Reading the binding site on the Rhodobium YHS domain protein: a stepwise walk through one minibinder

The residue to look at first on this target is a lysine near the end of the chain. It carries a positive charge beside a largely greasy patch of methionine, valine, leucine and phenylalanine, so a binder has to satisfy both characters at once. The target is a YHS domain protein from Rhodobium (the sequence may be one domain of it), and the binder is an 87-residue helical minibinder. The structures and binding outcomes here were all estimated by computation; nothing has been measured in a laboratory.

Target sequence: MLIAAMMVAASATVFGGARAEEAFSPFGERVLSDPMTGLALGGYDPVAYFADRKPRVGKREYEIIVNGAVWRFVNRGNMEAFRAAPEVYTPRYGGYGALSVTMGYTVEASPLIWTIHQNRLYFFGSPVNRTVWMKDPEQFVKAGEKKWPAIEKTLVR
Starting binder: SQSNLSPEEKRALRISGGLVIAKLAIKFARKAKDKDPEDFEELKEQAKEVLKDVKEEIEELEKSNPKKAKEYKKKLKEVEKELKKLD

The predicted pose of the binder on its target:
Amino acid sequence: MLIAAMMVAASATVFGGARAEEAFSPFGERVLSDPMTGLALGGYDPVAYFADRKPRVGKREYEIIVNGAVWRFVNRGNMEAFRAAPEVYTPRYGGYGALSVTMGYTVEASPLIWTIHQNRLYFFGSPVNRTVWMKDPEQFVKAGEKKWPAIEKTLVR
Amino acid sequence: SQSNLSPEEKRALRISGGLVIAKLAIKFARKAKDKDPEDFEELKEQAKEVLKDVKEEIEELEKSNPKKAKEYKKKLKEVEKELKKLD
């Protein structure tokens, strides 16, 4: 009952801009992270997407804790860049799938399915989600920014 | 951490979310039809793949909740009709 009602409302909000009465996440964390290790992005370096334009696996010796999650980097330079301006390099929507956020909920995303749009990092749960989002990134960003505050309030960490 | 949703509720989310994603892919395919044939075919194929996944999720749901699965099958048929209109 609740899921069906929320999914109907999410369908409406993608095109109308109006939000359903409900936002939810099946996760508890504001940053999508491994429940055993706390690693954000599966240990992929969030700065590398900007610096190298590709996913790169970070190293244990270059890690810091920010916003309750562990972030790893390929080198000290990337780690210091992140430390200096985490709001620039952290993914939008806690690293959750950017398309589902426009529908009012979160899903797990892959560090290998990504884009940078207007200098912000986005991730997706599947290649089709990225393809669809990329057809109108301005509209989906607008919708996601509108939905995210309510979703974020349902997250506890 | 543990989700607030049961396995059946998570499946329902995947079904309903997939239907929305397929509708979006169909919408963009329709916009591409006379302008970008490669984009049109890619989006149409991606909609097919999403609907195939949705169908599989509905079949799994049917094992535990055939009444709800029937409701989702009706919604799936509606989206499949929209996909066929692209041809």
């Amino acid at each position: 009952m609740l899921i069906a009602a929320m999914m109907v409302a999410a369908s409406a909000t993608v095109f109308g801009g109006a939000r359903a009465e409900e936002a939810f996440s099946p996760f508890g964390e504001r940053v999508l992270s491994d429940p055993m290790t706390g690693l954000a992005l599966g240990g992929y370096d969030p700065v590398a997407y900007f610096a190298d334009r590709k996913p790169r696996v970070g190293k244990r010796e270059y890690e810091i804790i920010v916003n309750g999650a562990v972030w790893r980097f390929v080198n000290r330079g990337n780690m210091e860049a992140f430390r200096a301006a985490p709001e620039v390099y952290t993914p939008r929507y806690g690293g959750y799938g950017a398309l589902s956020v426009t529908m009012g909920y979160t899903v797990e995303a892959s560090p290998l399915i990504w884009t940078i749009h207007q200098n912000r990092l986005y991730f997706f749960g599947s290649p089709v989600n990225r393809t669809v989002w990329m057809k109108d990134p301005e509209q989906f960003v607008k919708a996601g920014e509108k939905k995210w505050p309510a979703i974020e309030k349902t997250l506890v960490r | 951490s543990q989700s607030n949703l049961s396995p059946e509720e998570k499946r329902a989310l995947r079904i309903s979310g997939g239907l929305v994603i397929a509708k979006l892919a169909i919408k963009f395919a329709r916009k591409a039809k006379d302008k970008d044939p490669e984009d049109f075919e890619e989006l149409k194929e991606q909609a097919k793949e999403v609907l195939k996944d949705v169908k599989e999720e509905i079949e799994e749901l049917e094992k535990s909740n055939p009444k709800k699965a029937k409701e989702y099958k009706k919604k799936l048929k509606e989206v499949e009709k929209e996909l066929k209109k692209l041809d």

That lysine is target Lys135. In the starting model, binder Asp39 on helix 2 formed a salt bridge with it, while Leu43 and the helix 1 residue Phe28 lay against it. Phe28 also touched target Val132, Asp136 and Phe140, and Leu24 covered Val132 and Phe140. Further along helix 1, Val20 and Ile21 met target Met103, and Leu13 met Phe24. On helix 2, Gln46 and Val50 contacted Val128. Each step below was built on the reference, meaning the best design up to that point.

1. Step 1 was S3A/L13I, and the calculation saw no real difference, so the reference stayed. Ser3, in the loop before helix 1, had only grazed target Pro26, and Ala3 did much the same, also brushing Ser25. Leu13 had rested on Phe24, whereas Ile13 made only light contact with Tyr105 as the pose shifted. Leucine and isoleucine are similar in size and greasiness, which may be why little changed.

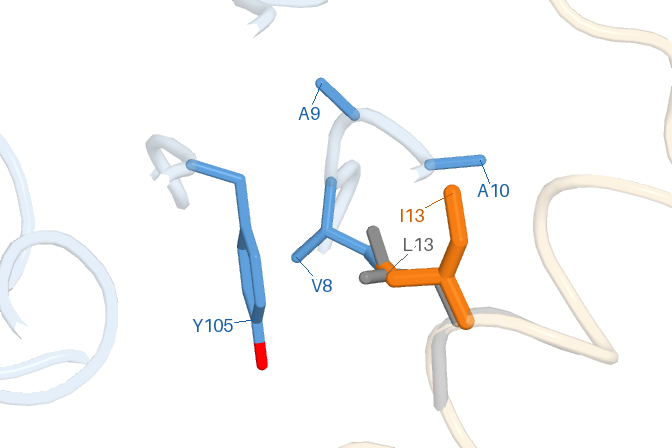
Close-up of L13I, with the old side chain in gray, the new one in orange and target residues Val8, Ala9, Ala10 and Tyr105 in blue. Here and below, any dashes link polar atoms that lie close in one sampled model; the description keeps to bonds found in a majority of the models.

2. Step 2 was Q2N/A25L/K27E/F28L, which was strongly disfavored by the calculation; the reference stayed. Phe28 was the main contact involved, covering Val132, Lys135, Asp136 and Phe140. Ala25 had only grazed Val132, and Gln2 and Lys27 had no lasting contact. The new model gave no reliable placement, so its contacts cannot be read. Losing the aromatic ring may have hurt, but four substitutions came together and the blame cannot be divided.

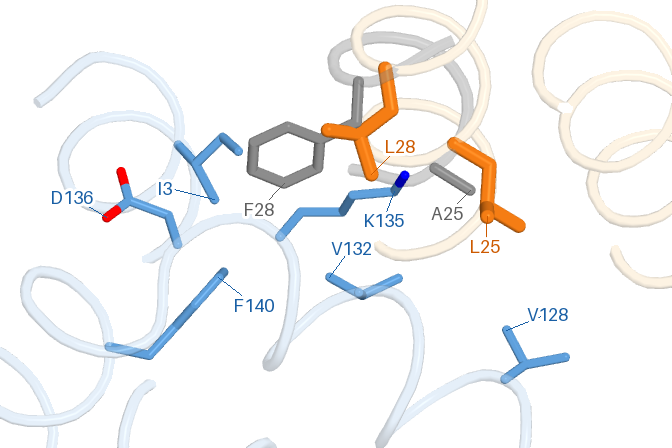
Close-up of F28L and A25L, with target residues Ile3, Val128, Val132, Lys135, Asp136 and Phe140.

3. Step 3 was F28S alone, and it is predicted to bind far more weakly than the reference, which was kept. This tested the same helix 1 position by itself. Phenylalanine had covered four target residues; with serine, the model could no longer place the binder with confidence. A small polar side chain probably cannot replace the greasy surface that the ring supplied.

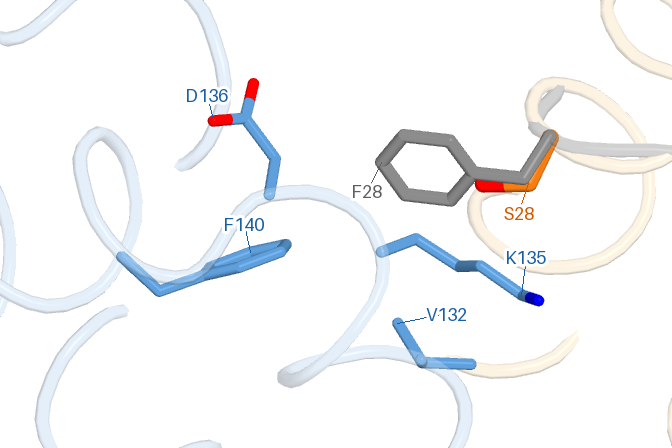
Close-up of F28S laid onto the earlier design's pose, with target residues Val132, Lys135, Asp136 and Phe140.

4. Step 4 was L24R/D39K, expected to be a much weaker binder, and the reference stood. Leu24 had been packed against Val132 and Phe140, and Asp39 had been paired with Lys135. Afterward the docked position was uncertain. The likely reason is charge: D39K set a positive side chain near the target's own lysine, and L24R put another into a greasy contact. The two effects were not separated.

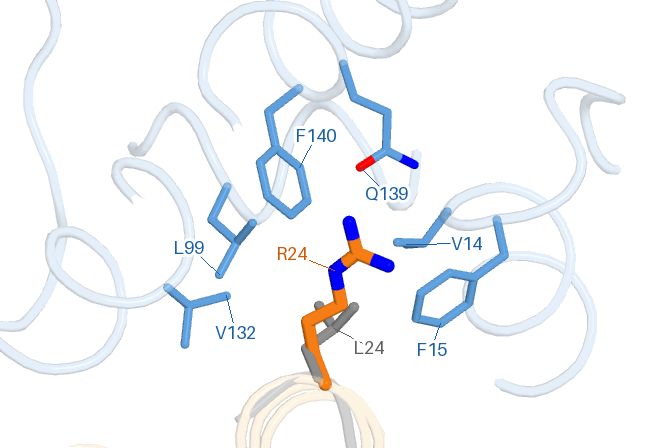
Close-up of L24R laid onto the earlier design's pose, with target residues Val14, Phe15, Leu99, Val132, Gln139 and Phe140.

5. Step 5 was E9D/L24V, again heavily disfavored, with no change to the reference. Glu9, on helix 1, had no lasting target contact, while Leu24 touched Val132 and Phe140. The resulting pose was not trustworthy. Valine is greasy but shorter than leucine, so it may fill this spot less well, though E9D was changed at the same time.

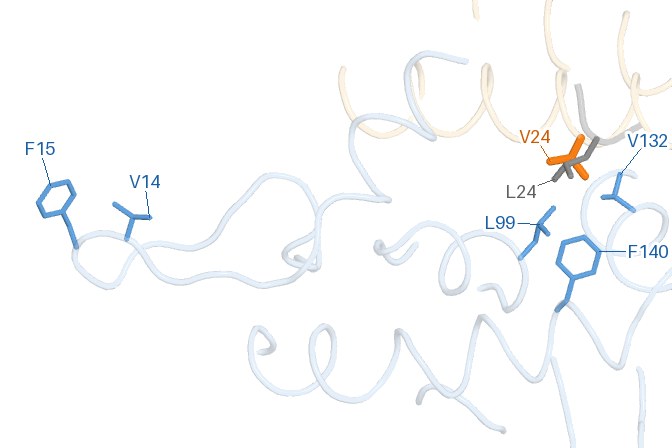
Close-up of L24V, with target residues Val14, Phe15, Leu99, Val132 and Phe140.

6. Step 6 was I21Q/Y72A, and the prediction was a far weaker binder; the reference was retained. Ile21, in the middle of helix 1, had sat on Met103. Tyr72, on helix 3, had no lasting target contact. Once more the model lost its confident placement. Swapping a greasy side chain for a polar amide beside methionine is a plausible cause, but Y72A could have mattered through the binder's own fold.

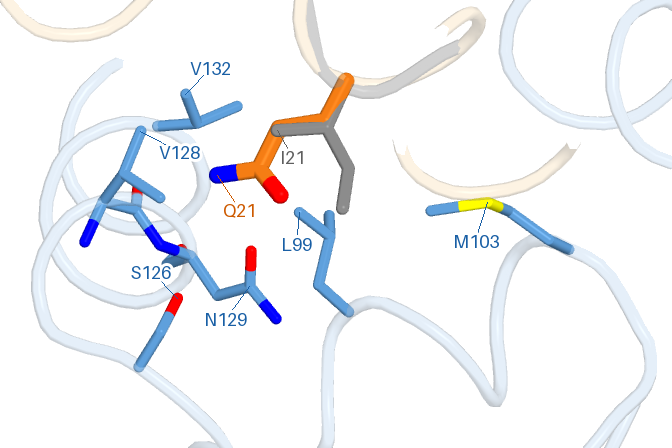
Close-up of I21Q laid onto the earlier design's pose, with target residues Leu99, Met103, Ser126, Val128, Asn129 and Val132.

7. Step 7 was I21T/K27M, favored by the calculation, and it became the new reference. Thr21 now contacted Val128 instead of Met103. Lys27, previously without a lasting contact, became a methionine lying against Leu2, Ile3 and Met6 at the target's N-terminal end. The pose shifted, and Leu13 gained Phe15, Leu24 gained Met6 and Phe28 gained Ile3. Exchanging a charge for a greasy side chain near those residues probably helped, but the pair was never split.

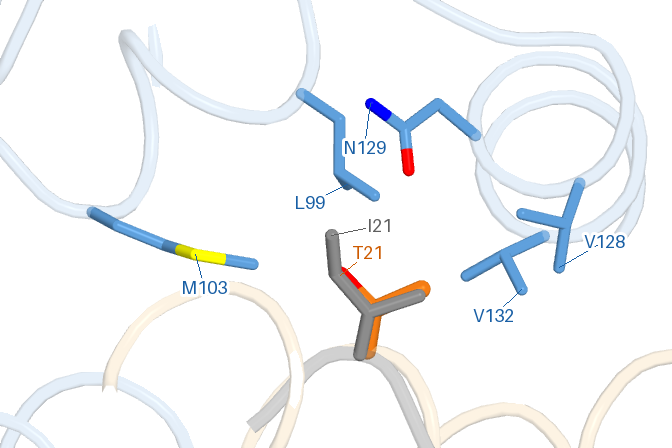
Close-up of I21T, with target residues Leu99, Met103, Val128, Asn129 and Val132.

8. Step 8 was T21V alone, predicted to bind more weakly, so the threonine remained in the reference. Val21 kept the contact with Val128, yet Leu13 lost Phe15 and Phe28 lost Ile3. Valine is close to threonine in size but has no hydroxyl, which suggests that some polarity is useful here.

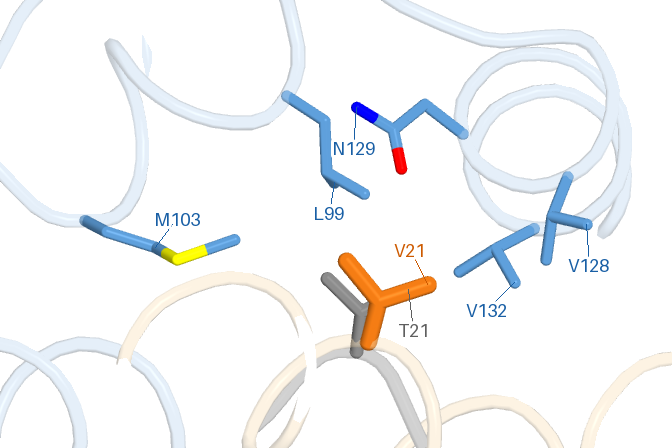
Close-up of T21V, with target residues Leu99, Met103, Val128, Asn129 and Val132.

9. Step 9 was S3A/L13I, the same pair as in step 1 but on the newer background, and it came out level once more; the reference did not move. Ala3 made only light contacts around Ser25 to Gly28, much as Ser3 had. Ile13 kept Tyr105 and exchanged Phe15 for Pro26. Thr21 also picked up a hydrogen bond to Asn129. The contacts do not explain why that brought no predicted gain.

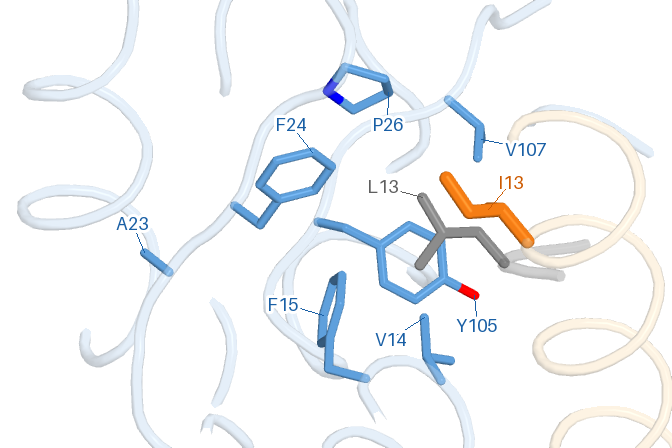
Close-up of L13I, with target residues Val14, Phe15, Ala23, Phe24, Pro26, Tyr105 and Val107.

10. Step 10 was K23Q/Q46I/L76Y, which is expected to be a stronger binder and was carried forward. Gln23, on helix 1, settled against Met6, which Lys23 had only brushed. On helix 2, Gln46 had contacted Val128 and Thr131 with a hydrogen bond to the latter; Ile46 kept both contacts but gave up the bond. Val50 lost Val128, and position 76 on helix 3 had no lasting contact either way. A greasy side chain suits Val128, but the share owed to each substitution is unknown.

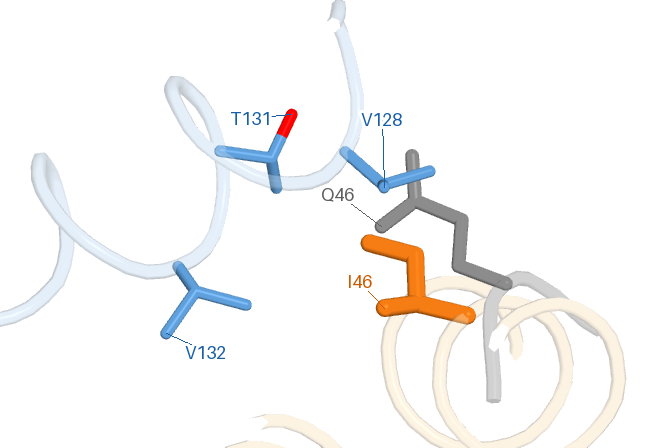
Close-up of Q46I, with target residues Val128, Thr131 and Val132.

11. Step 11 was G17V alone, predicted to bind more tightly, and it became the reference. Gly17, on helix 1, had only skimmed Met103 and Tyr105, while Val17 sat firmly on Met103. The pose also shifted: Ser3 reached Phe27, Leu5 reached Pro26, and Asn4 formed a backbone-to-backbone hydrogen bond with Pro26. The simplest reading is that glycine offered no side chain where a greasy one was useful.

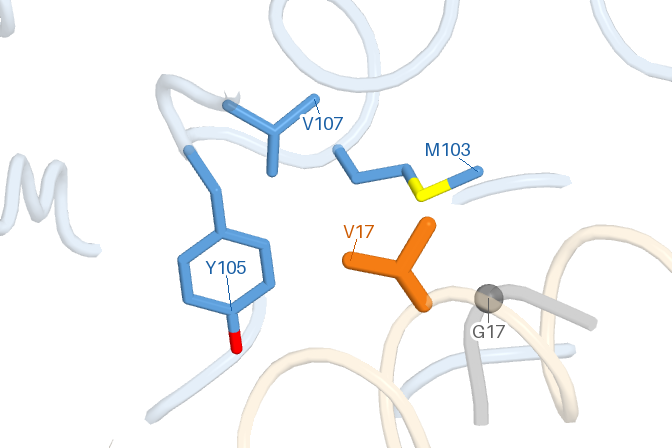
Close-up of G17V, with target residues Met103, Tyr105 and Val107.

12. Step 12 was A12Q/L13I/V20G/E57N, another set the calculation favored, and it replaced the reference. Ile13 contacted Ala23 and Tyr105, where Leu13 had contacted Tyr105 and Val107. Gly20 gave up most of what Val20 had held on Met7, Ala10 and Met103. Meanwhile Ser16 and Val17 gained Tyr105 and Thr21 gained Leu99, but the loop contacts from the previous step disappeared. Positions 12 and 57 had no lasting target contact. The gain belongs to the set, and the contacts do not show which member mattered.

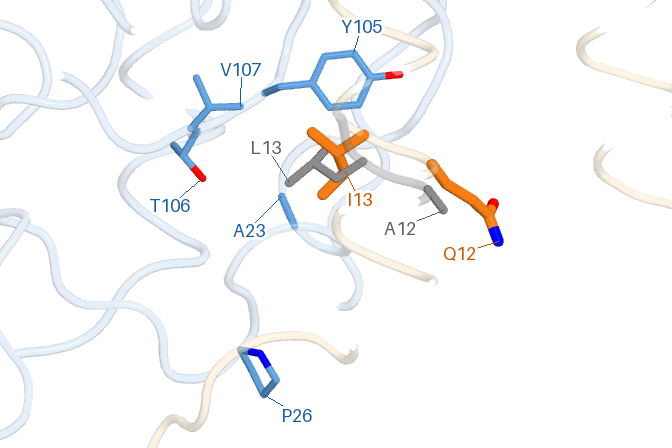
Close-up of L13I and A12Q, with target residues Ala23, Pro26, Tyr105, Thr106 and Val107.

13. Step 13 was F28H alone, disfavored by the calculation, so the phenylalanine was kept in the reference. His28 still touched Lys135, Asp136 and Phe140 but lost Val132, and Leu24 lost Val132 as well when the pose shifted. Asp39 rested against Lys135. Histidine is aromatic but more polar than phenylalanine, a likely handicap against valine.

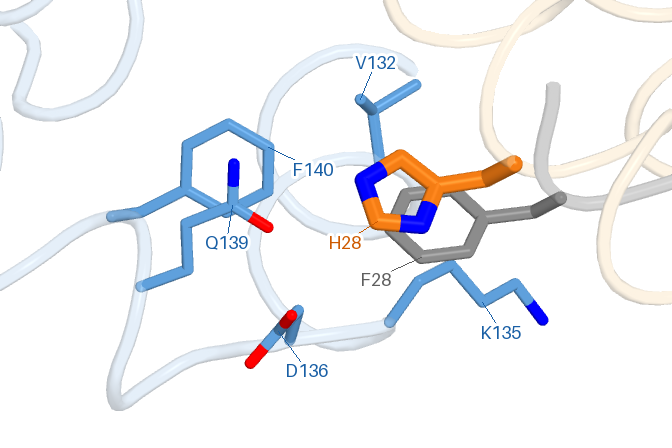
Close-up of F28H, with target residues Val132, Lys135, Asp136, Gln139 and Phe140.

14. Step 14 was L5E/L24V/F28L, modelled as a weaker binder, and the reference was unchanged. Glu5 lost a slight loop contact with Ala23. Val24 kept Phe140 but not Val132, and Leu28 kept Lys135 and Phe140 but not Val132 or Asp136. Ile46 moved onto Val132, evidently without making up the difference. Smaller greasy side chains probably covered less of the patch, though the three substitutions cannot be ranked.

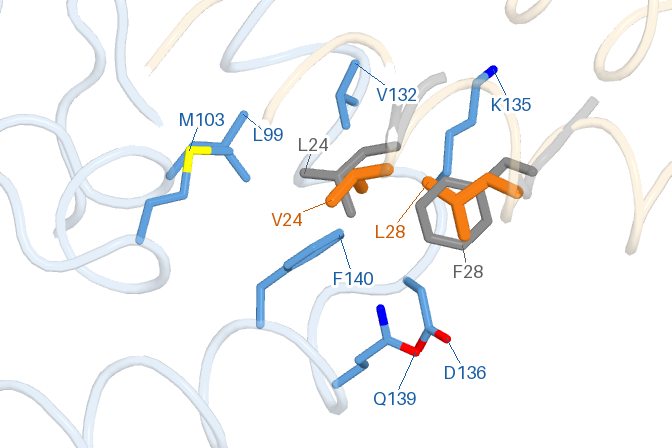
Close-up of F28L and L24V, with target residues Leu99, Met103, Val132, Lys135, Asp136, Gln139 and Phe140.

15. Step 15 was V17I/D39I, predicted to bind far more weakly, and the reference held. Ile17 still contacted Met103 and Tyr105, trading Ser100 for Val107. Ile39 only grazed Lys135, where Asp39 had formed a salt bridge. Losing the negative charge opposite the lysine is the likelier cause, but V17I was not tested separately.

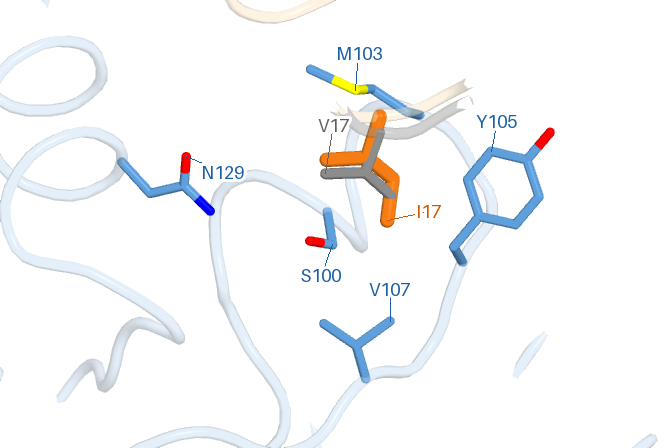
Close-up of V17I, with target residues Ser100, Met103, Tyr105, Val107 and Asn129.

16. Step 16 was L24Y alone, and its predicted binding was on a par with the reference, which was not replaced. Tyr24 kept Val132 and Phe140 and added Leu99 and Met103, while Ile46 lost Val128 as the pose shifted. Gains and losses may have offset one another.

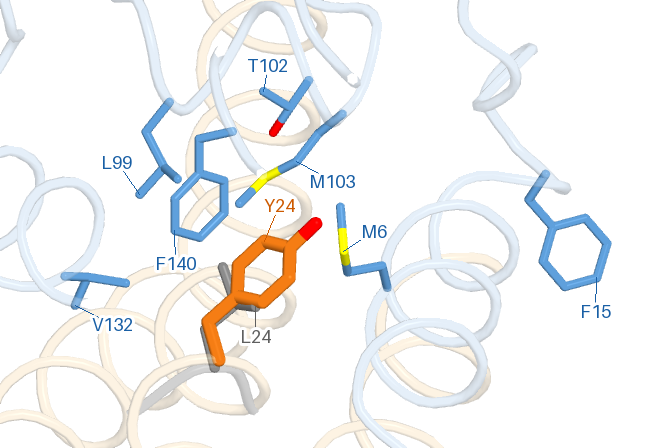
Close-up of L24Y, with target residues Met6, Phe15, Leu99, Thr102, Met103, Val132 and Phe140.

The overall best was therefore the design from step 12, predicted to bind far more tightly than the start, with a confidently modelled interface.

Final binder: SQSNLSPEEKRQIRISVGLGTAQLAIMFARKAKDKDPEDFEELKEIAKEVLKDVKENIEELEKSNPKKAKEYKKKYKEVEKELKKLD

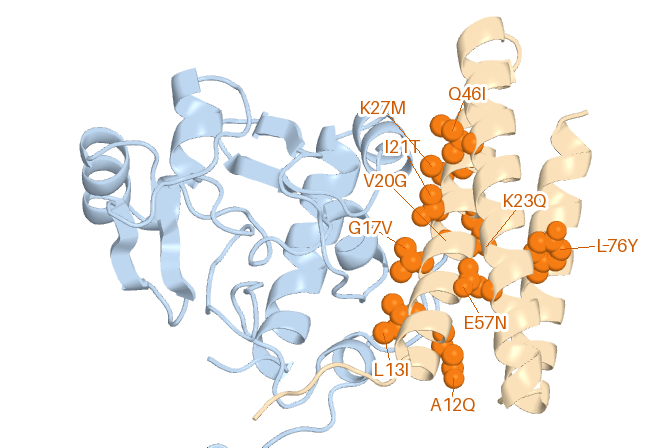
The whole final complex, with the target in pale blue, the binder in pale orange and the side chains that differ from the start as orange spheres.

What does this target want from a binder? The predictions favor a greasy helix 1 face with an acidic partner on helix 2. Position 28 wants phenylalanine, against Val132, Lys135, Asp136 and Phe140: serine and histidine each did worse alone, and leucine appeared only in sets that lost. Position 24 wants a sizeable greasy or aromatic side chain. Leucine and tyrosine came out level, while valine and arginine were seen only in losing combinations.

Position 39 should probably stay acidic to pair with Lys135, since lysine and isoleucine both featured in steep losses, though never alone. In the final model Glu42 also formed a salt bridge with that lysine, and Leu43 lay against it.

Position 21 favors threonine over valine, and in the final model Thr21 contacted Leu99 and hydrogen-bonded to Asn129. Position 17 favors valine over glycine, against Ser100, Met103 and Tyr105; isoleucine there remains unresolved. Position 13 accepts leucine or isoleucine, and Ser16 beside Tyr105 is worth keeping. Isoleucine at 46, against Val128 and Thr131, and methionine at 27 look reasonable, but each arrived with other substitutions.

The things to avoid are a small or more polar residue at 28 and, with less certainty, a positive charge at 24 or 39.